# Editing a nanobody against a Rhizobiaceae acylphosphatase

Let us begin with the surface our nanobody covers. On this acylphosphatase from Rhizobiaceae, two helices lie side by side, one presenting arginines and the other a greasy patch of methionines and leucine. The second helix leads into a loop and then a strand, where backbone groups are available for hydrogen bonds.

The target sequence: MDMVADFTFKGSLVCESFLGFARHRAARLDLQLDIARCDDASARMSVTGAEALVDMFEMACSLGPYDCLITDIERTDRSS

The starting nanobody: QVQLQESGGGLVQPGGSLRLSCAASGFTIKDNGLYWVRQAPEKGLEWVSTINIRGGYTYYKDSVKGRFTVSRDNAKNTLYLQMNSLKPEDAAQYYCARYGEDDDDPFSPKYRGQGTQVTVSS

Numbering runs sequentially along each chain, without an antibody scheme. The binder's second binding loop, CDR2, reaches from the greasy helix to the strand, while its third, CDR3, spans the two helices. All structures and binding effects here are computed estimates, and none has been tested by experiment. Each variant is built on, and compared with, the best design so far, which we call the current lead.

## Thr50 to Gln

We start in CDR2, changing Thr50 to Gln. The threonine hydrogen-bonds to target Ser62 and rests against Leu63. Predicted binding is reduced. The variant cannot be placed reliably on the target, so we can only suspect that glutamine is too long for this spot.

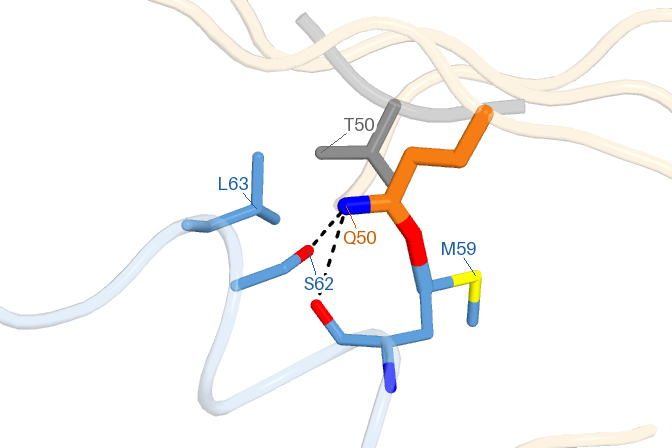
Thr50 to Gln, with the old side chain gray, the new one orange, and target Met59, Ser62 and Leu63 blue. These views use one predicted model apiece and draw its polar contacts as dashes; the discussion ignores those that don't recur across predictions.

## Asp103 to Pro

In CDR3, Asp103 to Pro replaces a residue that just grazes target Arg25. Predicted affinity holds steady, and we keep the starting design. The proline brushes target His24, and binder Pro106 now leans on Arg25, apparently with little net benefit.

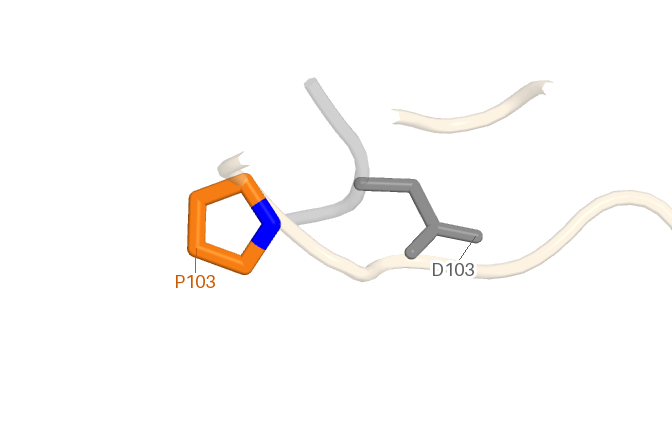
Asp103 to Pro, with no target residue near enough to draw.

## Ile53 to Leu

Ile53 to Leu reshapes a CDR2 side chain at the fringe of target Leu63 and Tyr66. Predicted binding is essentially unchanged, so isoleucine stays. Leucine finds no lasting contact, binder Asn52 moves its hydrogen bond from the backbone of target Ile70 to that of Ser62, and binder Tyr57 reaches target Leu69. These shifts seem to add up to little.

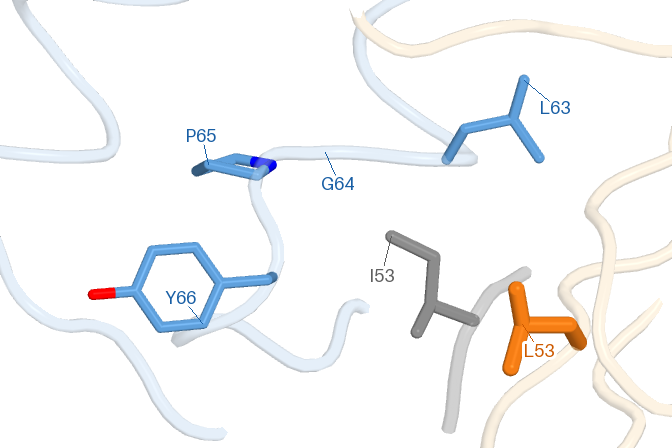
Ile53 to Leu beside target Leu63, Gly64, Pro65 and Tyr66.

## Gly55 to Phe and Tyr59 to Ser

Now take two CDR2 edits together, Gly55 to Phe and Tyr59 to Ser. The glycine skims target Leu69, while the tyrosine lies against Glu58, Ser62 and Ile73. This pair is predicted to destabilize the complex, and no dependable binding arrangement emerges. Losing the ring at 59 is a plausible cause, but we cannot separate the edits.

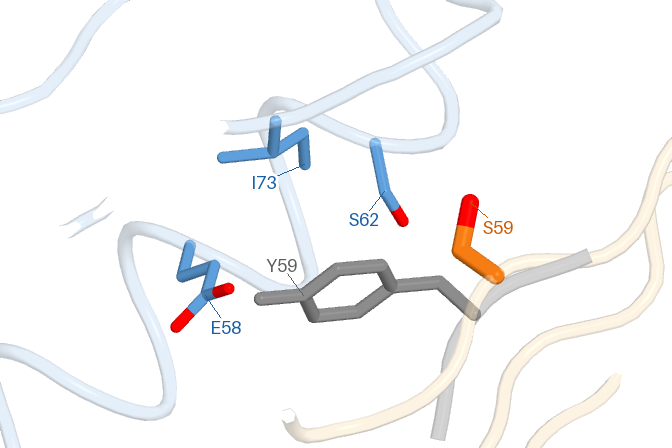
Tyr59 to Ser with target Glu58, Ser62 and Ile73.

## Asp104 to Ala

Asp104 to Ala trims a CDR3 residue that sits against target Arg28. The modelled interface is about as good as before, and the edit is not kept. Alanine only grazes target Arg25 and Arg28, which suggests that the aspartate contributes little in this design.

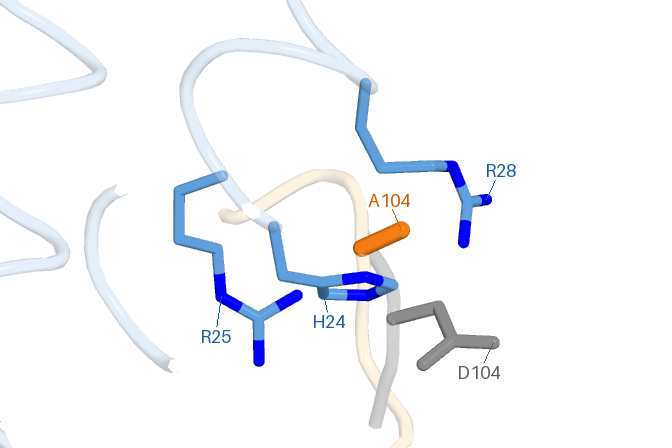
Asp104 to Ala near target His24, Arg25 and Arg28.

## Gly55 to Glu

Gly55 to Glu gives a side chain to the CDR2 glycine that skims target Leu69. Predicted affinity rises, and this variant becomes the current lead.

Glu55 settles against Leu69, as does binder Tyr57, and binder Phe107 gains contact with target Leu53. Binder Asn52 trades the backbone of target Ile70 for that of Ser62. We saw the Tyr57 and Asn52 shifts with Ile53 to Leu, without benefit, so a likelier explanation is that glutamate's carbon stem covers Leu69 while its charge stays in water.

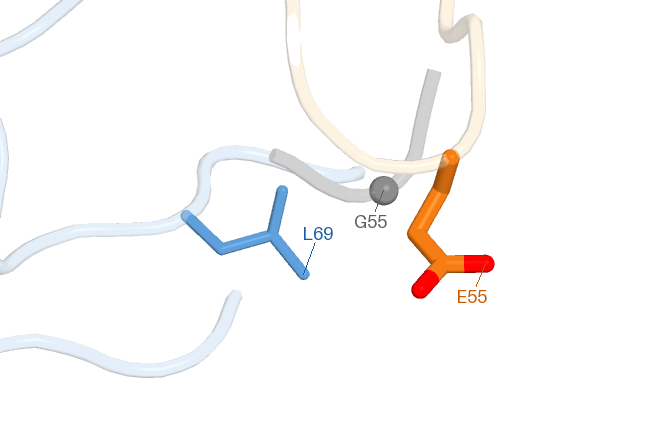
Gly55 to Glu next to target Leu69.

## Asp102 to Ile and Asp103 to Ser

Asp102 to Ile and Asp103 to Ser remove two charges from CDR3. Asp102 has no regular partner, but in the current lead Asp103 hydrogen-bonds to target His24 and, through its own backbone, to Arg28. The variant is predicted to bind worse. Its placement is uncertain, though shedding negative charge beside an arginine-bearing helix could be the cost.

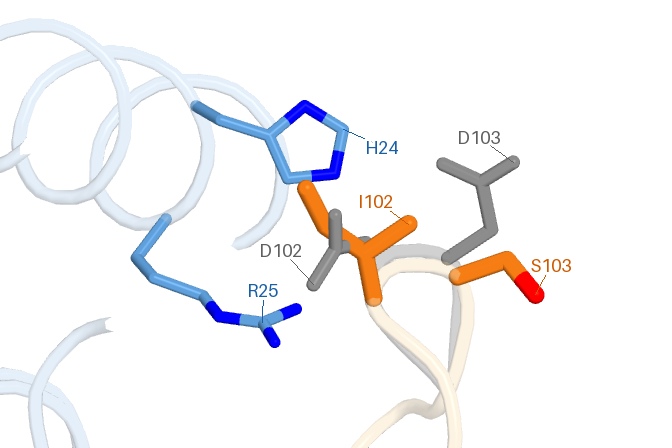
Asp102 to Ile and Asp103 to Ser, laid onto the earlier design's pose, with target His24 and Arg25.

## Tyr59 to Arg

Back in CDR2, we change Tyr59 to Arg. The tyrosine now spreads across target Ser62 and Ile70 through Ile73, hydrogen-bonding to the backbones of Ile70 and Thr71. Predicted affinity falls. We get no trustworthy picture of the new contacts, but a flexible, charged chain is probably a poor substitute for a flat ring.

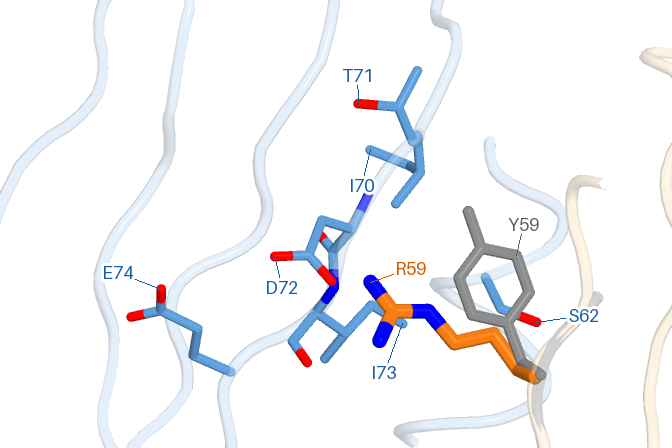
Tyr59 to Arg, laid onto the earlier design's pose, with target Ser62 and Ile70 through Glu74.

## Tyr59 to Phe

Tyr59 to Phe removes just the hydroxyl, the group able to make those hydrogen bonds to the target backbone. The modelled interface improves, and we carry Phe59 forward.

The ring covers the same target residues, and binder Asn52 returns from the backbone of Ser62 to that of Ile70. It appears that the ring is what matters here, and that Asn52 can satisfy Ile70 once the hydroxyl is gone.

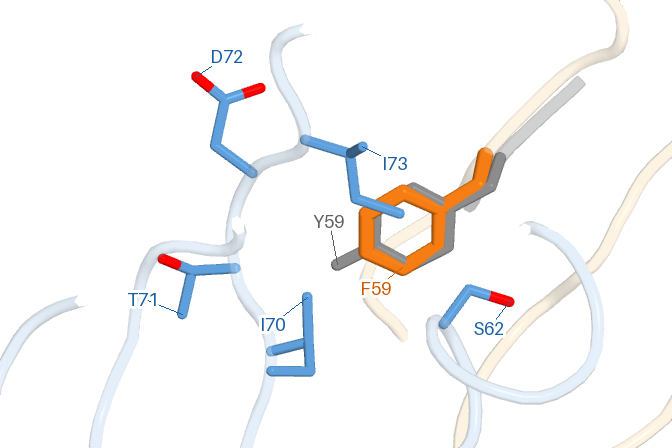
Tyr59 to Phe against target Ser62 and Ile70 through Ile73.

## Tyr57 to Phe

Tyr57 to Phe applies the same chemistry to a neighbouring ring, which lies on target Leu69 and Thr71. Predicted binding stays level, and the current lead keeps its tyrosine. Phenylalanine makes the same contacts, so this hydroxyl seems neither to help nor to hinder.

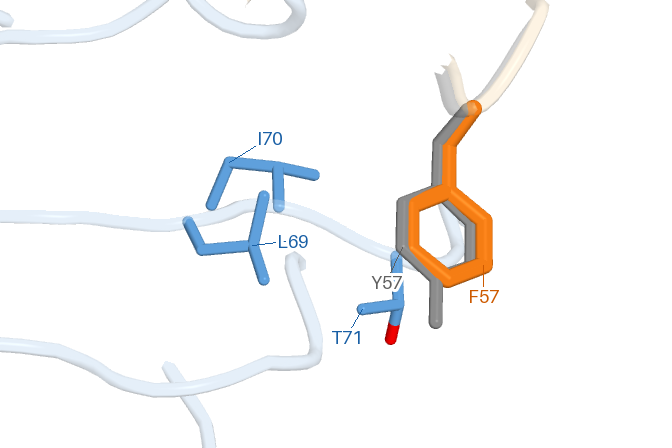
Tyr57 to Phe with target Leu69, Ile70 and Thr71.

## Phe59 to Trp

Phe59 to Trp enlarges the ring covering target Ser62 and Ile70 through Ile73. The edit is predicted to destabilize the complex. Tryptophan reaches the same residues, but binder Tyr57 loses target Leu69, perhaps because the bigger ring crowds its neighbour.

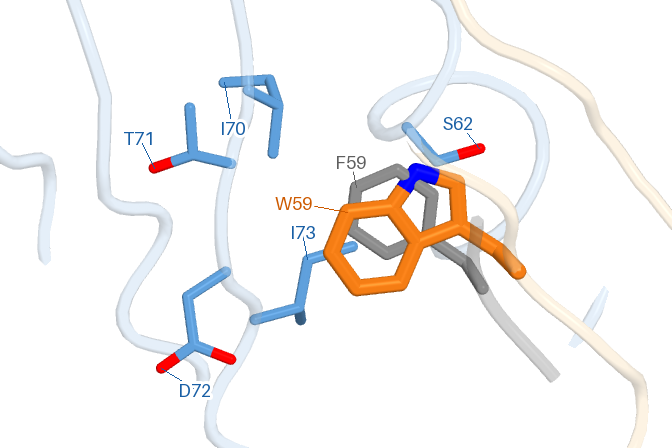
Phe59 to Trp against target Ser62 and Ile70 through Ile73.

## Gly100 to Glu and Glu101 to Pro

In CDR3 we pair Gly100 to Glu with Glu101 to Pro. The glycine has no persistent contact, and the old glutamate only brushes target Tyr66. The variant is predicted to bind better, so both edits join the current lead.

Glu100 grazes target Arg25, while Pro101 rests on Tyr66 and accepts a backbone hydrogen bond from Arg25. Nearby, binder Tyr99 now touches target Gly64 and hydrogen-bonds to its backbone, and binder Asp104 bonds to target His24. Losing a glycine and gaining a proline may stiffen the loop in a useful shape, though neither edit can claim the credit alone.

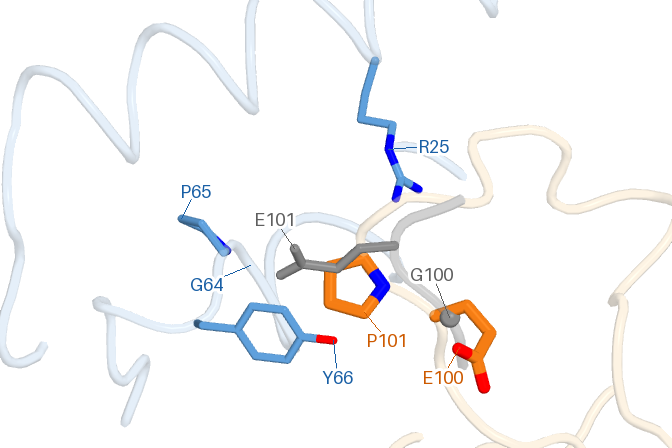
Gly100 to Glu and Glu101 to Pro with target Arg25, Gly64, Pro65 and Tyr66.

## Phe59 to Met and Asp104 to Asn

Phe59 to Met and Asp104 to Asn alter both loops at once. Phe59 covers the target strand, while Asp104 by now contacts target His24, Arg25 and Arg28, with a hydrogen bond to His24 and a salt bridge to Arg28. Predicted affinity falls sharply.

Methionine keeps the ring's partners, but Asn104 retains only a glancing contact with Arg25. Binder Trp47 also loses target Asp55, while binder Thr50 gains target Met59. The lost polar contacts and a floppier side chain at binder position 59 may both contribute.

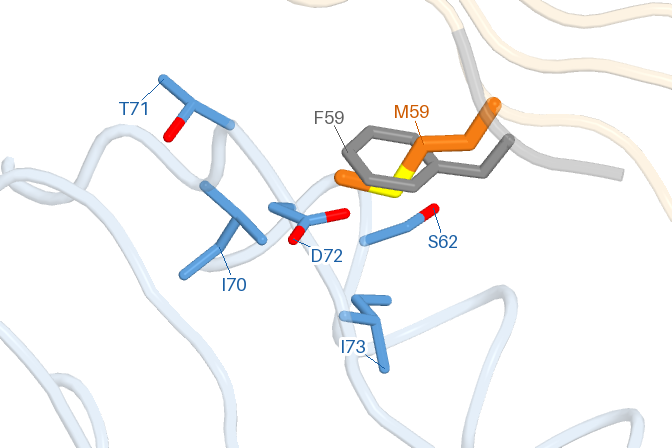
Phe59 to Met with target Ser62 and Ile70 through Ile73.

## Lys30 to Arg

Over in CDR1, Lys30 to Arg changes a residue with no sustained target contact. Predicted binding is about the same, and lysine remains. Arginine finds no partner either, as we might expect for a conservative swap outside the interface.

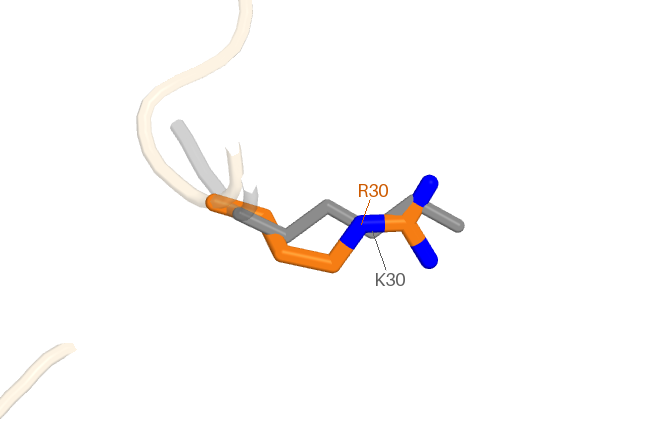
Lys30 to Arg, with no target residue close enough to show.

## Ile51 to Tyr

Ile51 to Tyr puts a ring where CDR2 makes only faint contact with target Leu63. The modelled interface deteriorates. Tyrosine's contact is just as faint, and binder Asn52 adds a hydrogen bond to the backbone of target Ser62, so the contacts do not explain the loss.

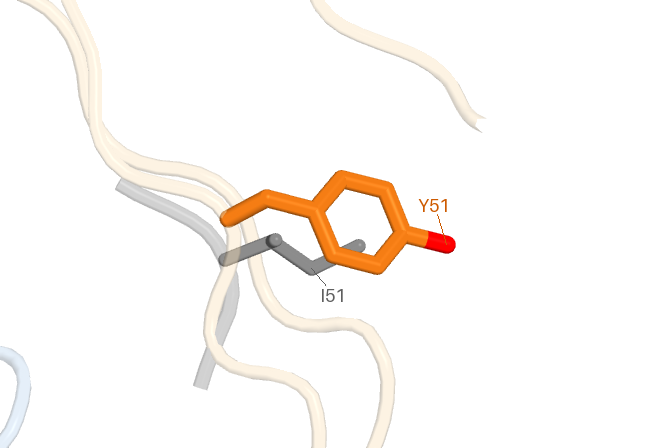
Ile51 to Tyr, with no target residue within drawing range.

## Tyr99 to Thr and Asp104 to Thr

Tyr99 to Thr and Asp104 to Thr both fall in CDR3. Tyr99 lies against target Phe21, Leu63 and Gly64, bonding to the glycine's backbone, and Asp104 engages target His24, Arg25 and Arg28. Together they reduce predicted binding.

Thr99 keeps only Leu63, Thr104 merely skims Arg25, and binder Pro101 loses its bond to that arginine. Binder Asp105 picks up the salt bridge to Arg28 and binder Phe107 reaches target Leu29, but this apparently falls short of compensating. Either edit could be responsible.

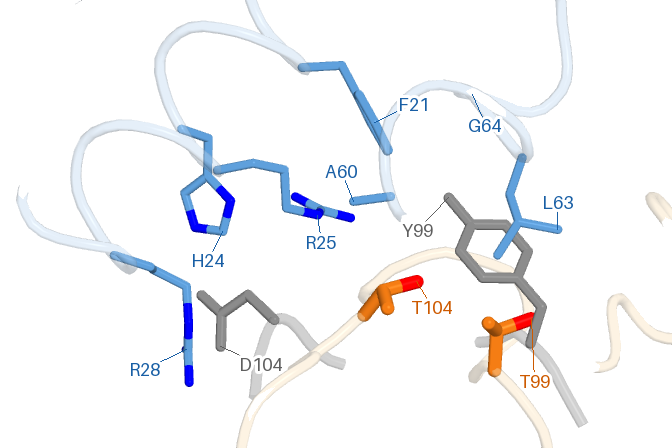
Tyr99 to Thr and Asp104 to Thr with target Phe21, His24, Arg25, Arg28, Leu63 and Gly64.

## Thr58 to Lys

Thr58 to Lys adds a positive charge at a CDR2 position that has no stable contact with the target. Predicted affinity drops. Lysine makes no such contact either, leaving us without an explanation at the interface.

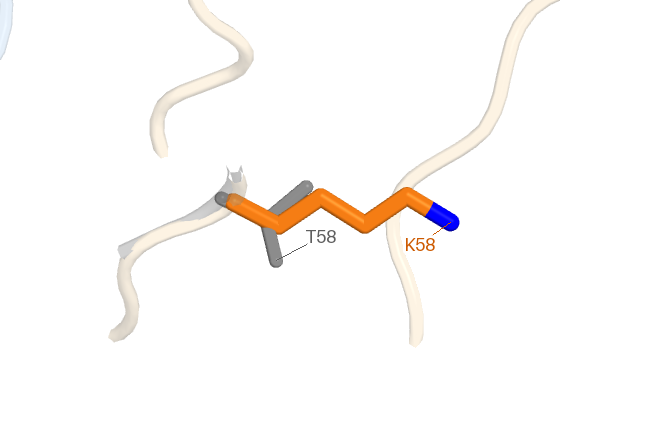
Thr58 to Lys, with no target residue near enough to appear.

## Thr58 to Lys and Tyr99 to Ser

Here Thr58 to Lys comes with Tyr99 to Ser. In the current lead, Thr58 has no steady partner, and Tyr99 meets target Phe21, Leu63 and Gly64. The combination is predicted to stabilize the complex, and we keep both edits.

Lys58 still finds no partner, and Ser99 touches Leu63. Binder Tyr35 gains contact with Leu63 too, binder Pro101 reaches target Pro65, and binder Asp105 forms a salt bridge with target Arg28. In exchange, binder Asp103 loses a backbone hydrogen bond to Arg25, and Asp104 no longer rests on either arginine.

Because Lys58 alone lowers predicted affinity, the gain points to Ser99, at least in this pairing. A small residue may let CDR3 settle differently. Size cannot be the whole story, since Thr99 fares worse, although it arrives with the loss of Asp104.

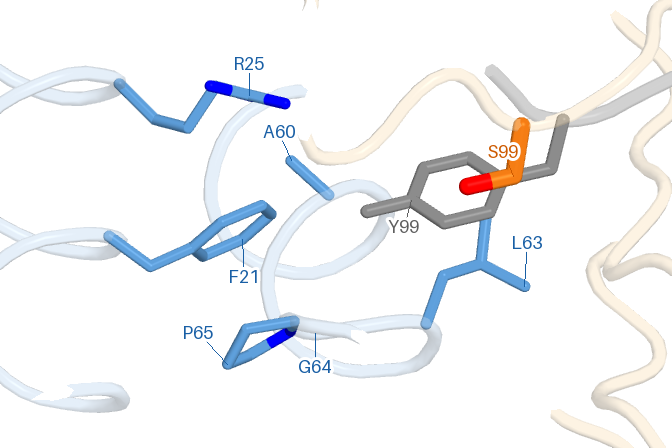
Tyr99 to Ser among target Phe21, Arg25, Ala60, Leu63, Gly64 and Pro65.

## What this target wants from a binder

That variant is the best design overall, and it is predicted to bind far better than the start. It carries Gly55 to Glu, Thr58 to Lys, Tyr59 to Phe, Tyr99 to Ser, Gly100 to Glu and Glu101 to Pro.

The final sequence: QVQLQESGGGLVQPGGSLRLSCAASGFTIKDNGLYWVRQAPEKGLEWVSTINIREGYKFYKDSVKGRFTVSRDNAKNTLYLQMNSLKPEDAAQYYCARSEPDDDDPFSPKYRGQGTQVTVSS

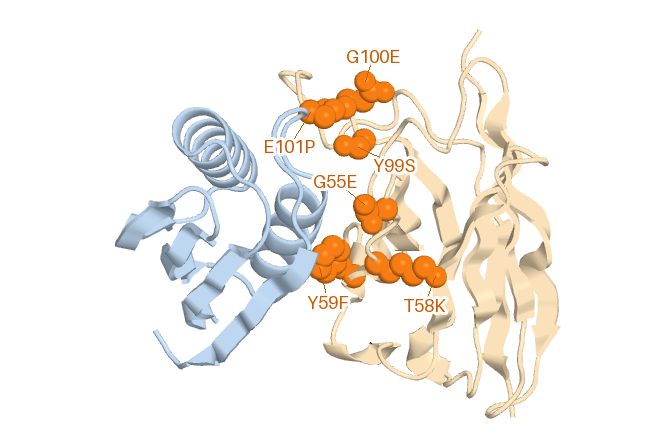
The whole final complex, with the target pale blue, the binder pale orange, and side chains that differ from the start as orange spheres.

Along the target's loop and strand, the predictions favor a binder with phenylalanine at 59, tyrosine or phenylalanine at 57, and glutamate at 55, with Asn52 bonding to the target backbone. On the greasy helix, the favored design retains binder Tyr35, Trp47 and a compact Thr50 over target Met59, Ser62 and Leu63, and pairs binder Lys61 with target Asp55.

Facing the arginine-bearing helix, the predictions favor an acidic CDR3 with Ser99 (tested only alongside Lys58) and the Glu100 and Pro101 pair. Binder Asp104 bonds to target His24, binder Asp105 pairs with target Arg28, and binder Phe107 lays a hydrophobic ring across both helices.

They argue against glutamine at binder position 50, tyrosine at 51, and arginine or tryptophan at 59. Paired edits that remove the ring at 59 or reduce the negative charge of CDR3 also lower predicted binding, although single replacements of Asp103 or Asp104 are tolerated in the starting design.